# A nanobody against the cyclic diguanosine monophosphate-binding protein

## The surface being covered

The nanobody covers a strongly charged helical surface of the target, rich in arginine and glutamate but broken by greasy patches, along with the edge of a nearby strand and a short loop. No binding was measured: every structure and every verdict below comes from computational prediction. Residues are numbered sequentially along each chain.

Target sequence: MSQQPAERRRFTRIAFDARTELGQGQSIWPVKLIDLSLKGLLIERPEPWLGDAQQDFSVEIHLTDEVEIKMDVQLTHQERGQLGFVCRHISLESIERLRRLIEFNLGDPQELERELGALIEV

Starting binder: QVQLVESGGGLVQAGGSLRLSCAASGFTFDEYIVAWYRQAPGKEREWVAAILVEINGTKYADSVKGRFTISRDNAKNTVYLQMNSLKPEDTAVYYCYVSSSRKYWGQGTQVTVSA

This is the structural model for those sequences.
Amino acid sequence: MSQQPAERRRFTRIAFDARTELGQGQSIWPVKLIDLSLKGLLIERPEPWLGDAQQDFSVEIHLTDEVEIKMDVQLTHQERGQLGFVCRHISLESIERLRRLIEFNLGDPQELERELGALIEV
Amino acid sequence: QVQLVESGGGLVQAGGSLRLSCAASGFTFDEYIVAWYRQAPGKEREWVAAILVEINGTKYADSVKGRFTISRDNAKNTVYLQMNSLKPEDTAVYYCYVSSSRKYWGQGTQVTVSA
Repeated sequence: MSQQPAERRRFTRIAFDARTELGQGQSIWPVKLIDLSLKGLLIERPEPWLGDAQQDFSVEIHLTDEVEIKMDVQLTHQERGQLGFVCRHISLESIERLRRLIEFNLGDPQELERELGALIEV
Repeated sequence: QVQLVESGGGLVQAGGSLRLSCAASGFTFDEYIVAWYRQAPGKEREWVAAILVEINGTKYADSVKGRFTISRDNAKNTVYLQMNSLKPEDTAVYYCYVSSSRKYWGQGTQVTVSA
């Protein structure tokens, strides 16, 4: 179980409500997005839940009908009916959209630059 | 090379209105944030309002909600800040900020609200 308490957070989470789909193989779950960061996301566990935690998932977050963020993610945390994921792969187009979305919600460009530097370190 | 030109500042009496403009040129992409910041004498620069152009999303600082409106003209690559019901505490230099693949700041335009 990964440790993601507020005092160890290196990536700002934004509370964000957008149409979100979680995929694995032939399965597609519409899910409720709870929060989003440069490193991953938190969703409510869909019901019924038949996801295989040992395999990666795909995520599509639809900001509008025409603008989306796509990423491949790994399930790292399950608690209290919530699923936590870490991003394993994201395209340049999607990471730039995610960066802008988080920057827009923060209102402070210096905070996001520190977070982007932390991603590059790993 | 991106260039930002702010305009519309000036002197206005309390309760009055001003419209600031930020005209951007030299963009190679249509995906960006435009924000307004302000800095009063002796204070740190503070965020005022922003628009995320990709989704036409807007957001405001609590101190200006209901009085200021950010908008854009898609055809002119220009963002506006309509400032209504101005108060002396709104007196500041207002800066346009643009974030795309790179970050840019304008030179600022002075807004002075007299009692």

In the starting model, CDR1 residue Glu31 paired with target Arg97 and Arg100 but sat near target Glu93. Binder Ile33, Ala50 and Leu52 lined a greasy patch around target Phe104, while Ile55 reached target Leu63 and Thr64. In CDR3, Tyr97, Ser99 and Lys103 met target Arg99, Glu103, Pro109 and Glu113.

## CDR1 against the charged helix

The first variant combined E31K in CDR1 with S100G in CDR3. Its predicted interface was likely better than that of the starting design, so both substitutions were kept. Glu31 had paired with target Arg97 and Arg100; Lys31 paired with target Glu93 instead, though it now sat near Arg97. Gly100 lost a backbone hydrogen bond to target Arg99. Relief of the Glu31–Glu93 repulsion may have helped, but the two changes were not separated.

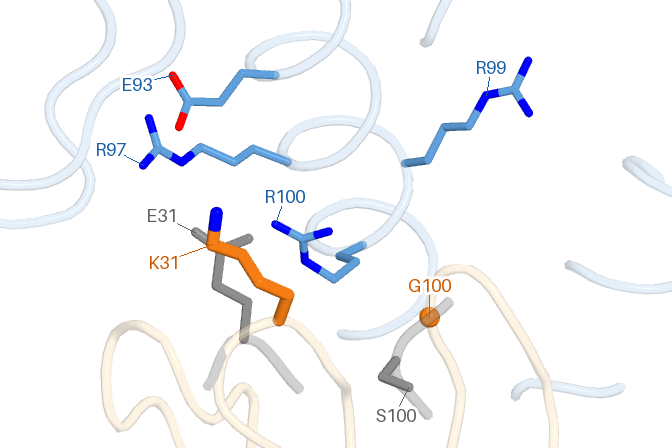
E31K and S100G near target Glu93, Arg97, Arg99 and Arg100, with the old side chain in gray, the new one in orange and the target in blue. In every panel, a dashed line is a polar contact in that particular model; the discussion ignores those that don't recur across predictions.

The next variant carried Y32W and I33Y in CDR1 and I51V in CDR2. With these in place, recognition of the target was predicted to deteriorate, and the running best stood. Ile33 had touched target Arg100, Glu103 and Phe104; Tyr33 kept only the last two. Positions 32 and 51 stayed at the fringe. The bulkier, more polar tyrosine may have suited this pocket less well.

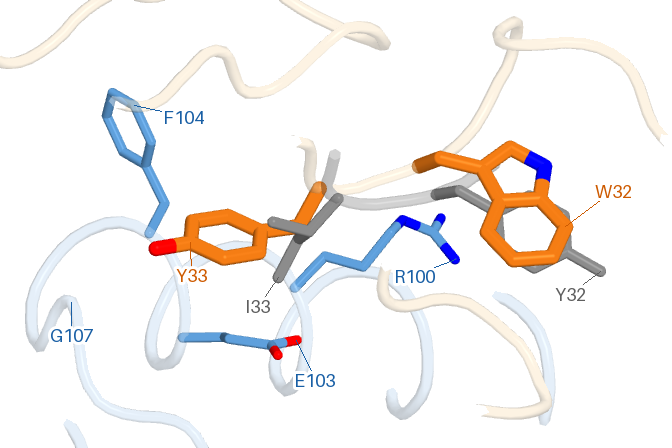
Y32W and I33Y near target Arg100, Glu103, Phe104 and Gly107.

Another variant joined Y32F and I33V to L52Q and T58A in CDR2. It was predicted to underperform the running best by a wide margin, and none of it was kept. Val33 held on to target Arg100 but lost Glu103 and Phe104, while Gln52 lost the contact Leu52 had made with target Leu101. A shorter side chain and a polar one probably left the greasy patch less well filled.

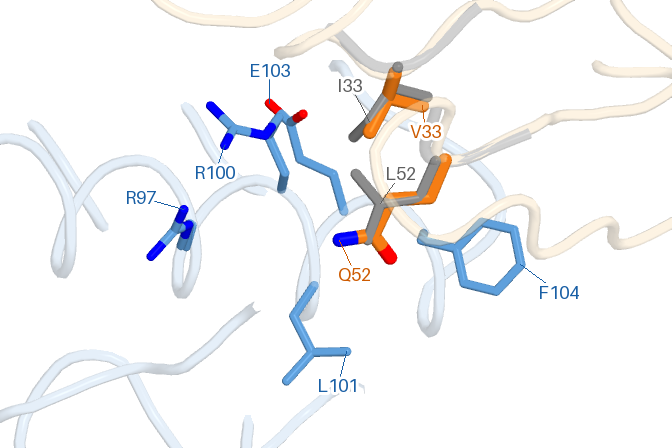
I33V and L52Q near target Arg97, Arg100, Leu101, Glu103 and Phe104.

I33V returned alongside I51S and, in CDR3, Y97F. This binder was expected to bind worse than the running best, which was left unchanged. Val33 lost target Glu103 this time, while Phe97 still rested against target Pro109, as Tyr97 had. Lys31 also lost its salt bridge with target Glu93. Valine's smaller size may again have cost contact, though the three changes came together.

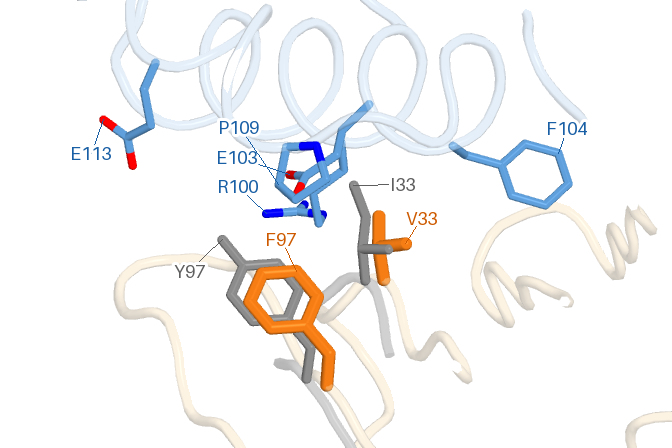
I33V and Y97F near target Arg100, Glu103, Phe104, Pro109 and Glu113.

## From Lys59 to the tip of CDR3

K31S, K59R and Y97I were tried together, spanning all three CDRs. The predicted interface was likely far worse than that of the running best, so all three were dropped. Ser31 gave up the pairing with target Glu93, and Ile97 lost target Pro109. Arg59 remained against target Phe104, its side chain now bonding to that residue's backbone rather than to Asn105's. The loss of Lys31's charge is one plausible cause.

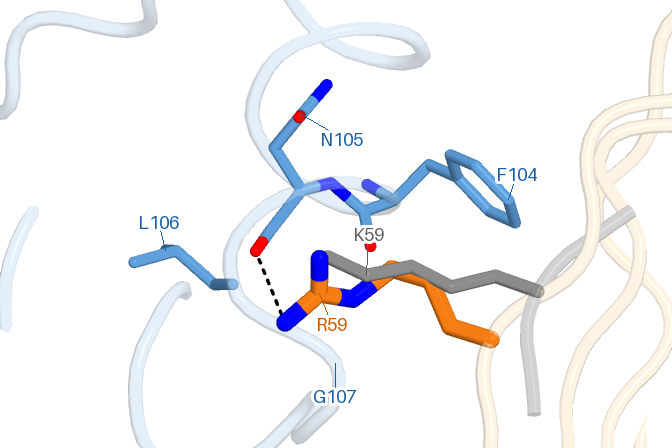
K59R near target Phe104, Asn105, Leu106 and Gly107.

The following variant held Y32Q and I33L in CDR1, G57S in CDR2 and R102G in CDR3. Recognition was predicted to improve, and all four substitutions joined the running best. Leu33 touched the same target residues as Ile33: Arg100, Glu103 and Phe104. Ser57 made fuller contact with Phe104, and the unchanged Tyr97 gained a hydrogen bond to Glu103. Gln32 stayed peripheral, and position 102 had no steady contact before or after. The extra contacts may have contributed, but no single change can be credited.

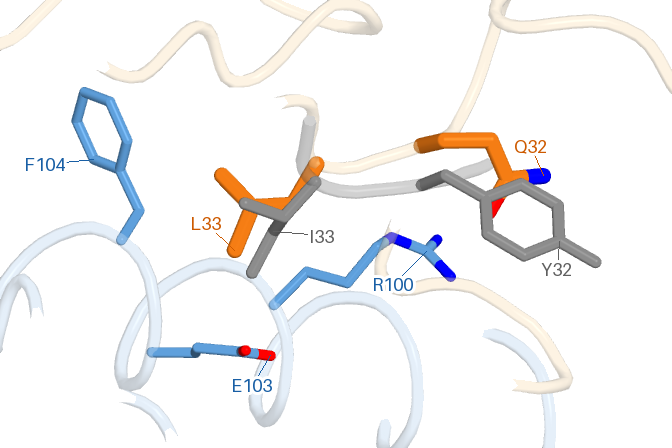
Y32Q and I33L near target Arg100, Glu103 and Phe104.

L33T was then paired with S99A in CDR3. The binder was predicted to fall far behind the running best, and Leu33 and Ser99 stayed. Thr33 bonded to the backbone of target Arg100 but lost its contact with Glu103. Ala99 could no longer make Ser99's hydrogen bonds to target Arg99 and Glu103. Less greasy bulk at 33 and no hydroxyl at 99 both look unfavorable here.

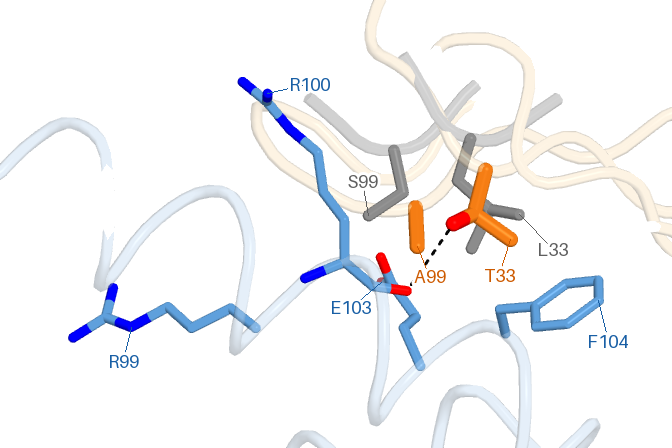
L33T and S99A near target Arg99, Arg100, Glu103 and Phe104.

Q32D and G100H came next, one in CDR1 and one in CDR3. The binder was expected to bind about as well as before, and neither substitution was adopted. Residue 32 stayed at the margin of target Arg100, while residue 100 bonded to target Arg99 through its backbone in both versions. That shared backbone contact may explain why the side chain mattered little.

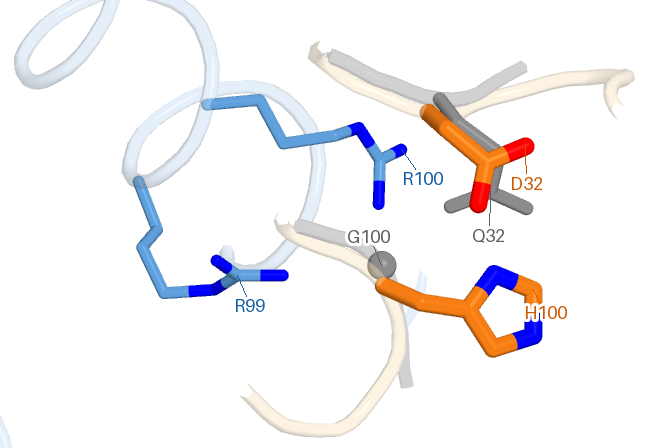
Q32D and G100H near target Arg99 and Arg100.

L33Y was tested with Y97H. The predicted interface was likely worse than that of the running best, so both were set aside. Tyr33 again lost target Arg100, while His97 lost both Pro109 and the hydrogen bond to Glu103. Lys103's salt bridge with Glu103 went too. Tyrosine's size and polarity may again have fitted poorly at 33, but this pairing cannot settle what histidine did.

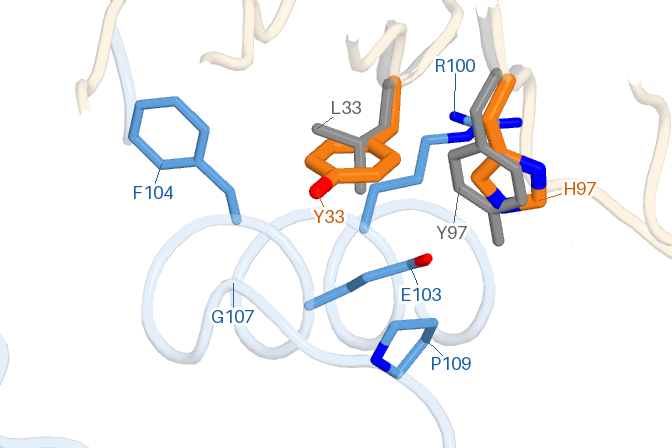
L33Y and Y97H near target Arg100, Glu103, Phe104, Gly107 and Pro109.

## The center of CDR2 and the reach of CDR3

L52Y in CDR2 was combined with K103G in CDR3. Recognition was predicted to improve, and both substitutions were retained. Tyr52 kept Leu52's contacts with target Arg100, Leu101 and Phe104, and its side chain added a hydrogen bond to the backbone of Arg97. Gly103 gave up salt bridges with target Glu103 and Glu113, but also Lys103's proximity to Arg99. Tyrosine's mix of aromatic surface and hydroxyl plausibly suited this spot.

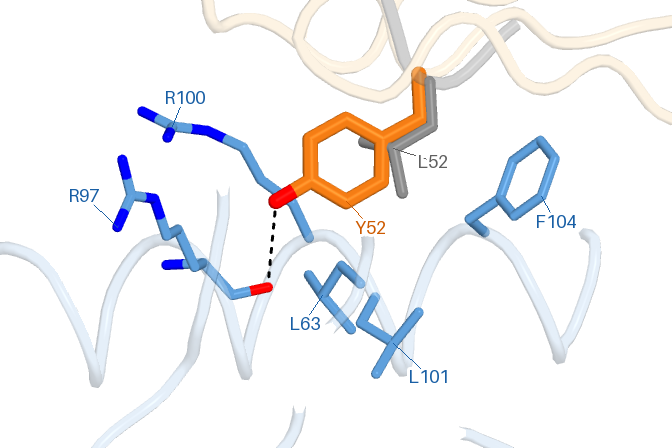
L52Y near target Leu63, Arg97, Arg100, Leu101 and Phe104.

In CDR3, S99N was joined by G100Q. The variant was predicted to match the running best, which remained as it was. Asn99 bonded to target Arg99 through its backbone and to Glu103 and Glu113 through its side chain; Ser99 had bonded to Arg99 and Glu103. Gln100 found no lasting partner. Asparagine's polar side chain may have stood in adequately for serine's.

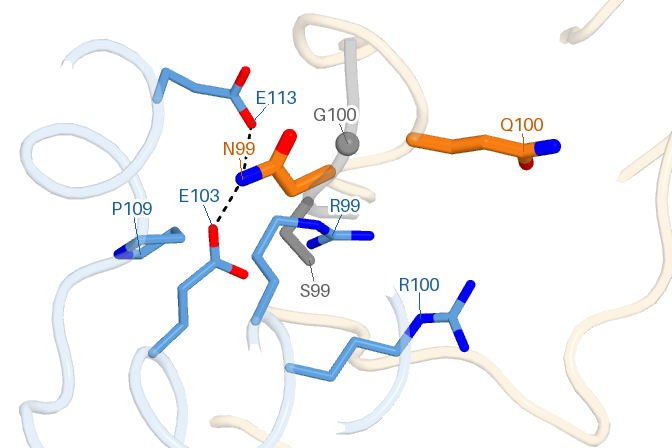
S99N and G100Q near target Arg99, Arg100, Glu103, Pro109 and Glu113.

Y52R, Y97K and S99A were made together. This binder was expected to bind far worse, and the running best was kept. The model placed it elsewhere on the target, with Arg52 against Gln24 and Ser27, so the contacts cannot be compared one for one. Extra positive charge beside an arginine-rich helix may have disfavored the original placement.

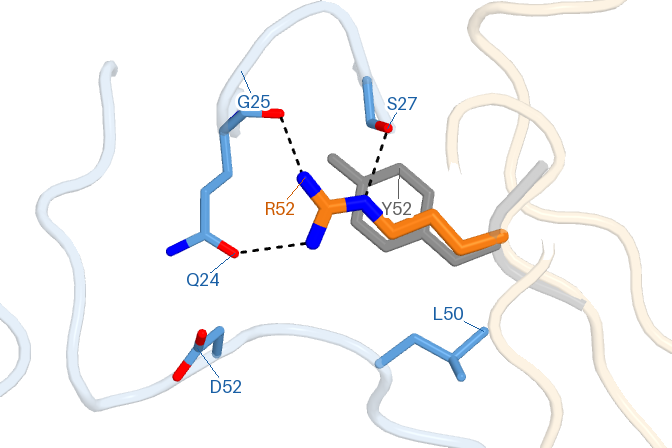
Y52R near target Gln24, Gly25, Ser27, Leu50 and Asp52, with the old binder laid onto the new pose.

## Loop edges and the contact core

F29I in CDR1, V53I in CDR2 and Y97H in CDR3 formed the next variant. Its predicted interface was likely better than that of the running best, and all three were carried forward. His97 rested against target Pro109, as Tyr97 had, while residues 29 and 53 had no steady target contact before or after. The contacts do not explain the gain.

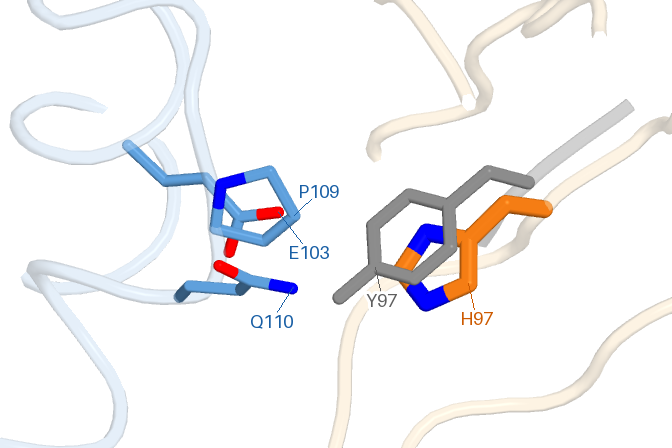
Y97H near target Glu103, Pro109 and Gln110.

L33I, N56D, H97Y and G100S were then tried at once. Recognition was predicted to deteriorate, and none was adopted. Ile33 preserved Leu33's contacts, but Tyr97 lost target Pro109 and the unchanged Ser99 lost its bond to Arg99. Asp56 and Ser100 had no steady contact. The weaker CDR3 contacts may have contributed.

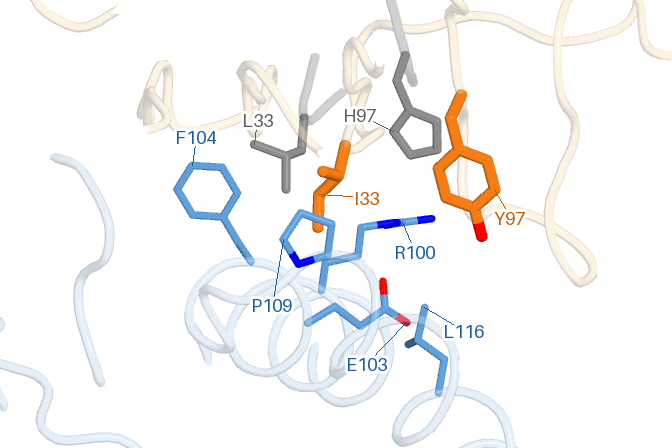
L33I and H97Y near target Arg100, Glu103, Phe104, Pro109 and Leu116.

E54M in CDR2 accompanied G100Q. The binder was predicted to underperform the running best badly, so Glu54 and Gly100 remained. Glu54 had formed a salt bridge with target Arg97 while touching Val67; Met54 touched both but could not pair with the arginine's charge. Lys31 lost its bridge to target Glu93 as well. Losing the negative charge at 54 is a plausible cause.

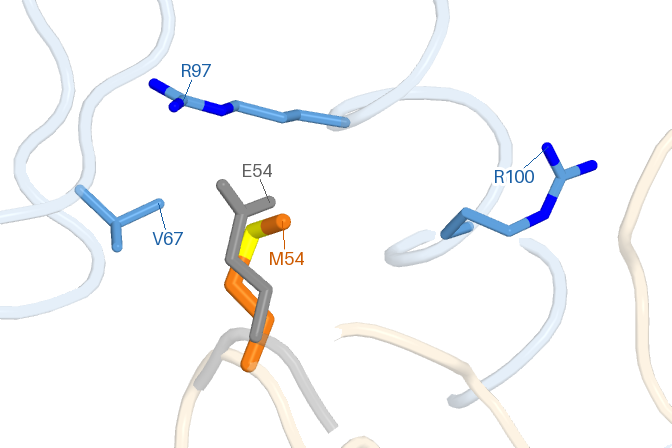
E54M near target Val67, Arg97 and Arg100.

Y52I was coupled with S99W. The binder was expected to bind worse than before, and neither change was kept. Ile52 still met target Leu101 and Phe104 but lost Arg100 and the bond to Arg97's backbone. Trp99 moved onto target Pro109, forfeiting Ser99's bonds to Arg99 and Glu103. Both replacements gave up polar partners, which may have hurt.

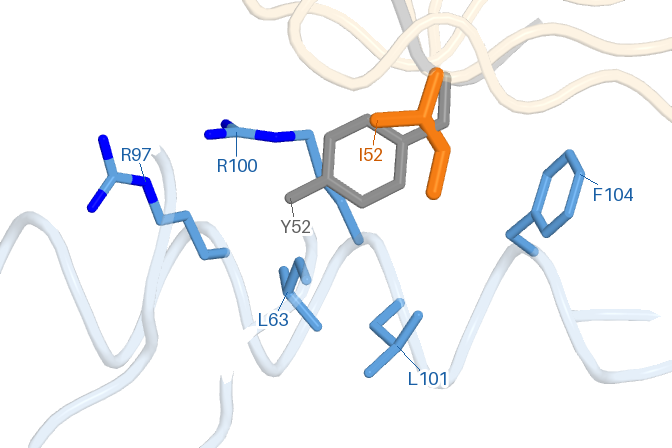
Y52I near target Leu63, Arg97, Arg100, Leu101 and Phe104.

L33M, I55V, S99D and G100R made up another variant. Its predicted interface was likely worse than that of the running best, which was left intact. Met33 and Val55 kept their predecessors' target contacts, and Arg100 on the binder made none. Asp99 gained a salt bridge with target Arg99 but lay close to Glu103, where repulsion may have offset the gain.

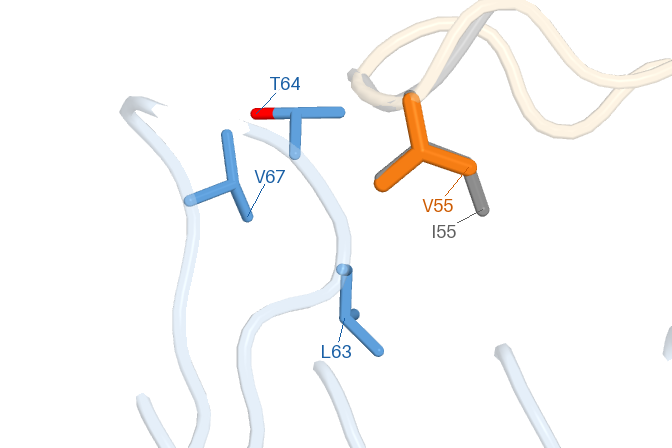
I55V near target Leu63, Thr64 and Val67.

## The design that emerged

The overall best was the variant that introduced F29I, V53I and Y97H. It also carried E31K, Y32Q, I33L, L52Y, G57S, S100G, R102G and K103G, and was predicted to be far better than the starting design.

Final binder: QVQLVESGGGLVQAGGSLRLSCAASGFTIDKQLVAWYRQAPGKEREWVAAIYIEINSTKYADSVKGRFTISRDNAKNTVYLQMNSLKPEDTAVYYCHVSGSGGYWGQGTQVTVSA

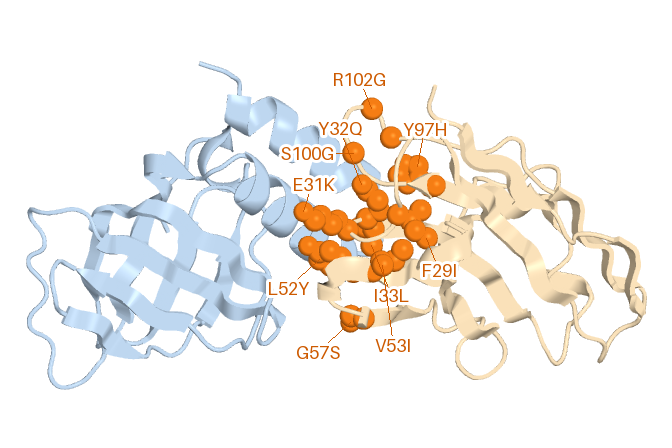
The whole final complex, with the target in pale blue, the binder in pale orange and the side chains that differ from the start as orange spheres.

## What this target wants from a binder

The predictions favored a greasy center ringed by well-placed charges. At binder position 33, leucine did best against target Arg100, Glu103 and Phe104; valine, threonine and tyrosine lost contacts, while isoleucine and methionine kept them yet still appeared in weaker variants. At 52, tyrosine was favored for joining aromatic bulk to a polar reach toward Arg97; glutamine, isoleucine and arginine all came with losses.

Charge had to match its neighbor. Lysine at 31 suited target Glu93, and glutamate at 54 suited Arg97. At 99, serine, or perhaps asparagine, served the mixed Arg99 and Glu103 site, whereas alanine, tryptophan and aspartate appeared only in weaker variants. Isoleucine at 55 and lysine at 59 are sensible to keep, though their replacements were never tested alone.

Position 97 was less settled: histidine or tyrosine could rest against Pro109, depending on its surroundings. Glycine served at 100, where several side chains added little. Because most substitutions were tested in groups, these remain leanings. The predictions advise against shrinking residue 33, adding positive charge at 52 or removing the charge at 54.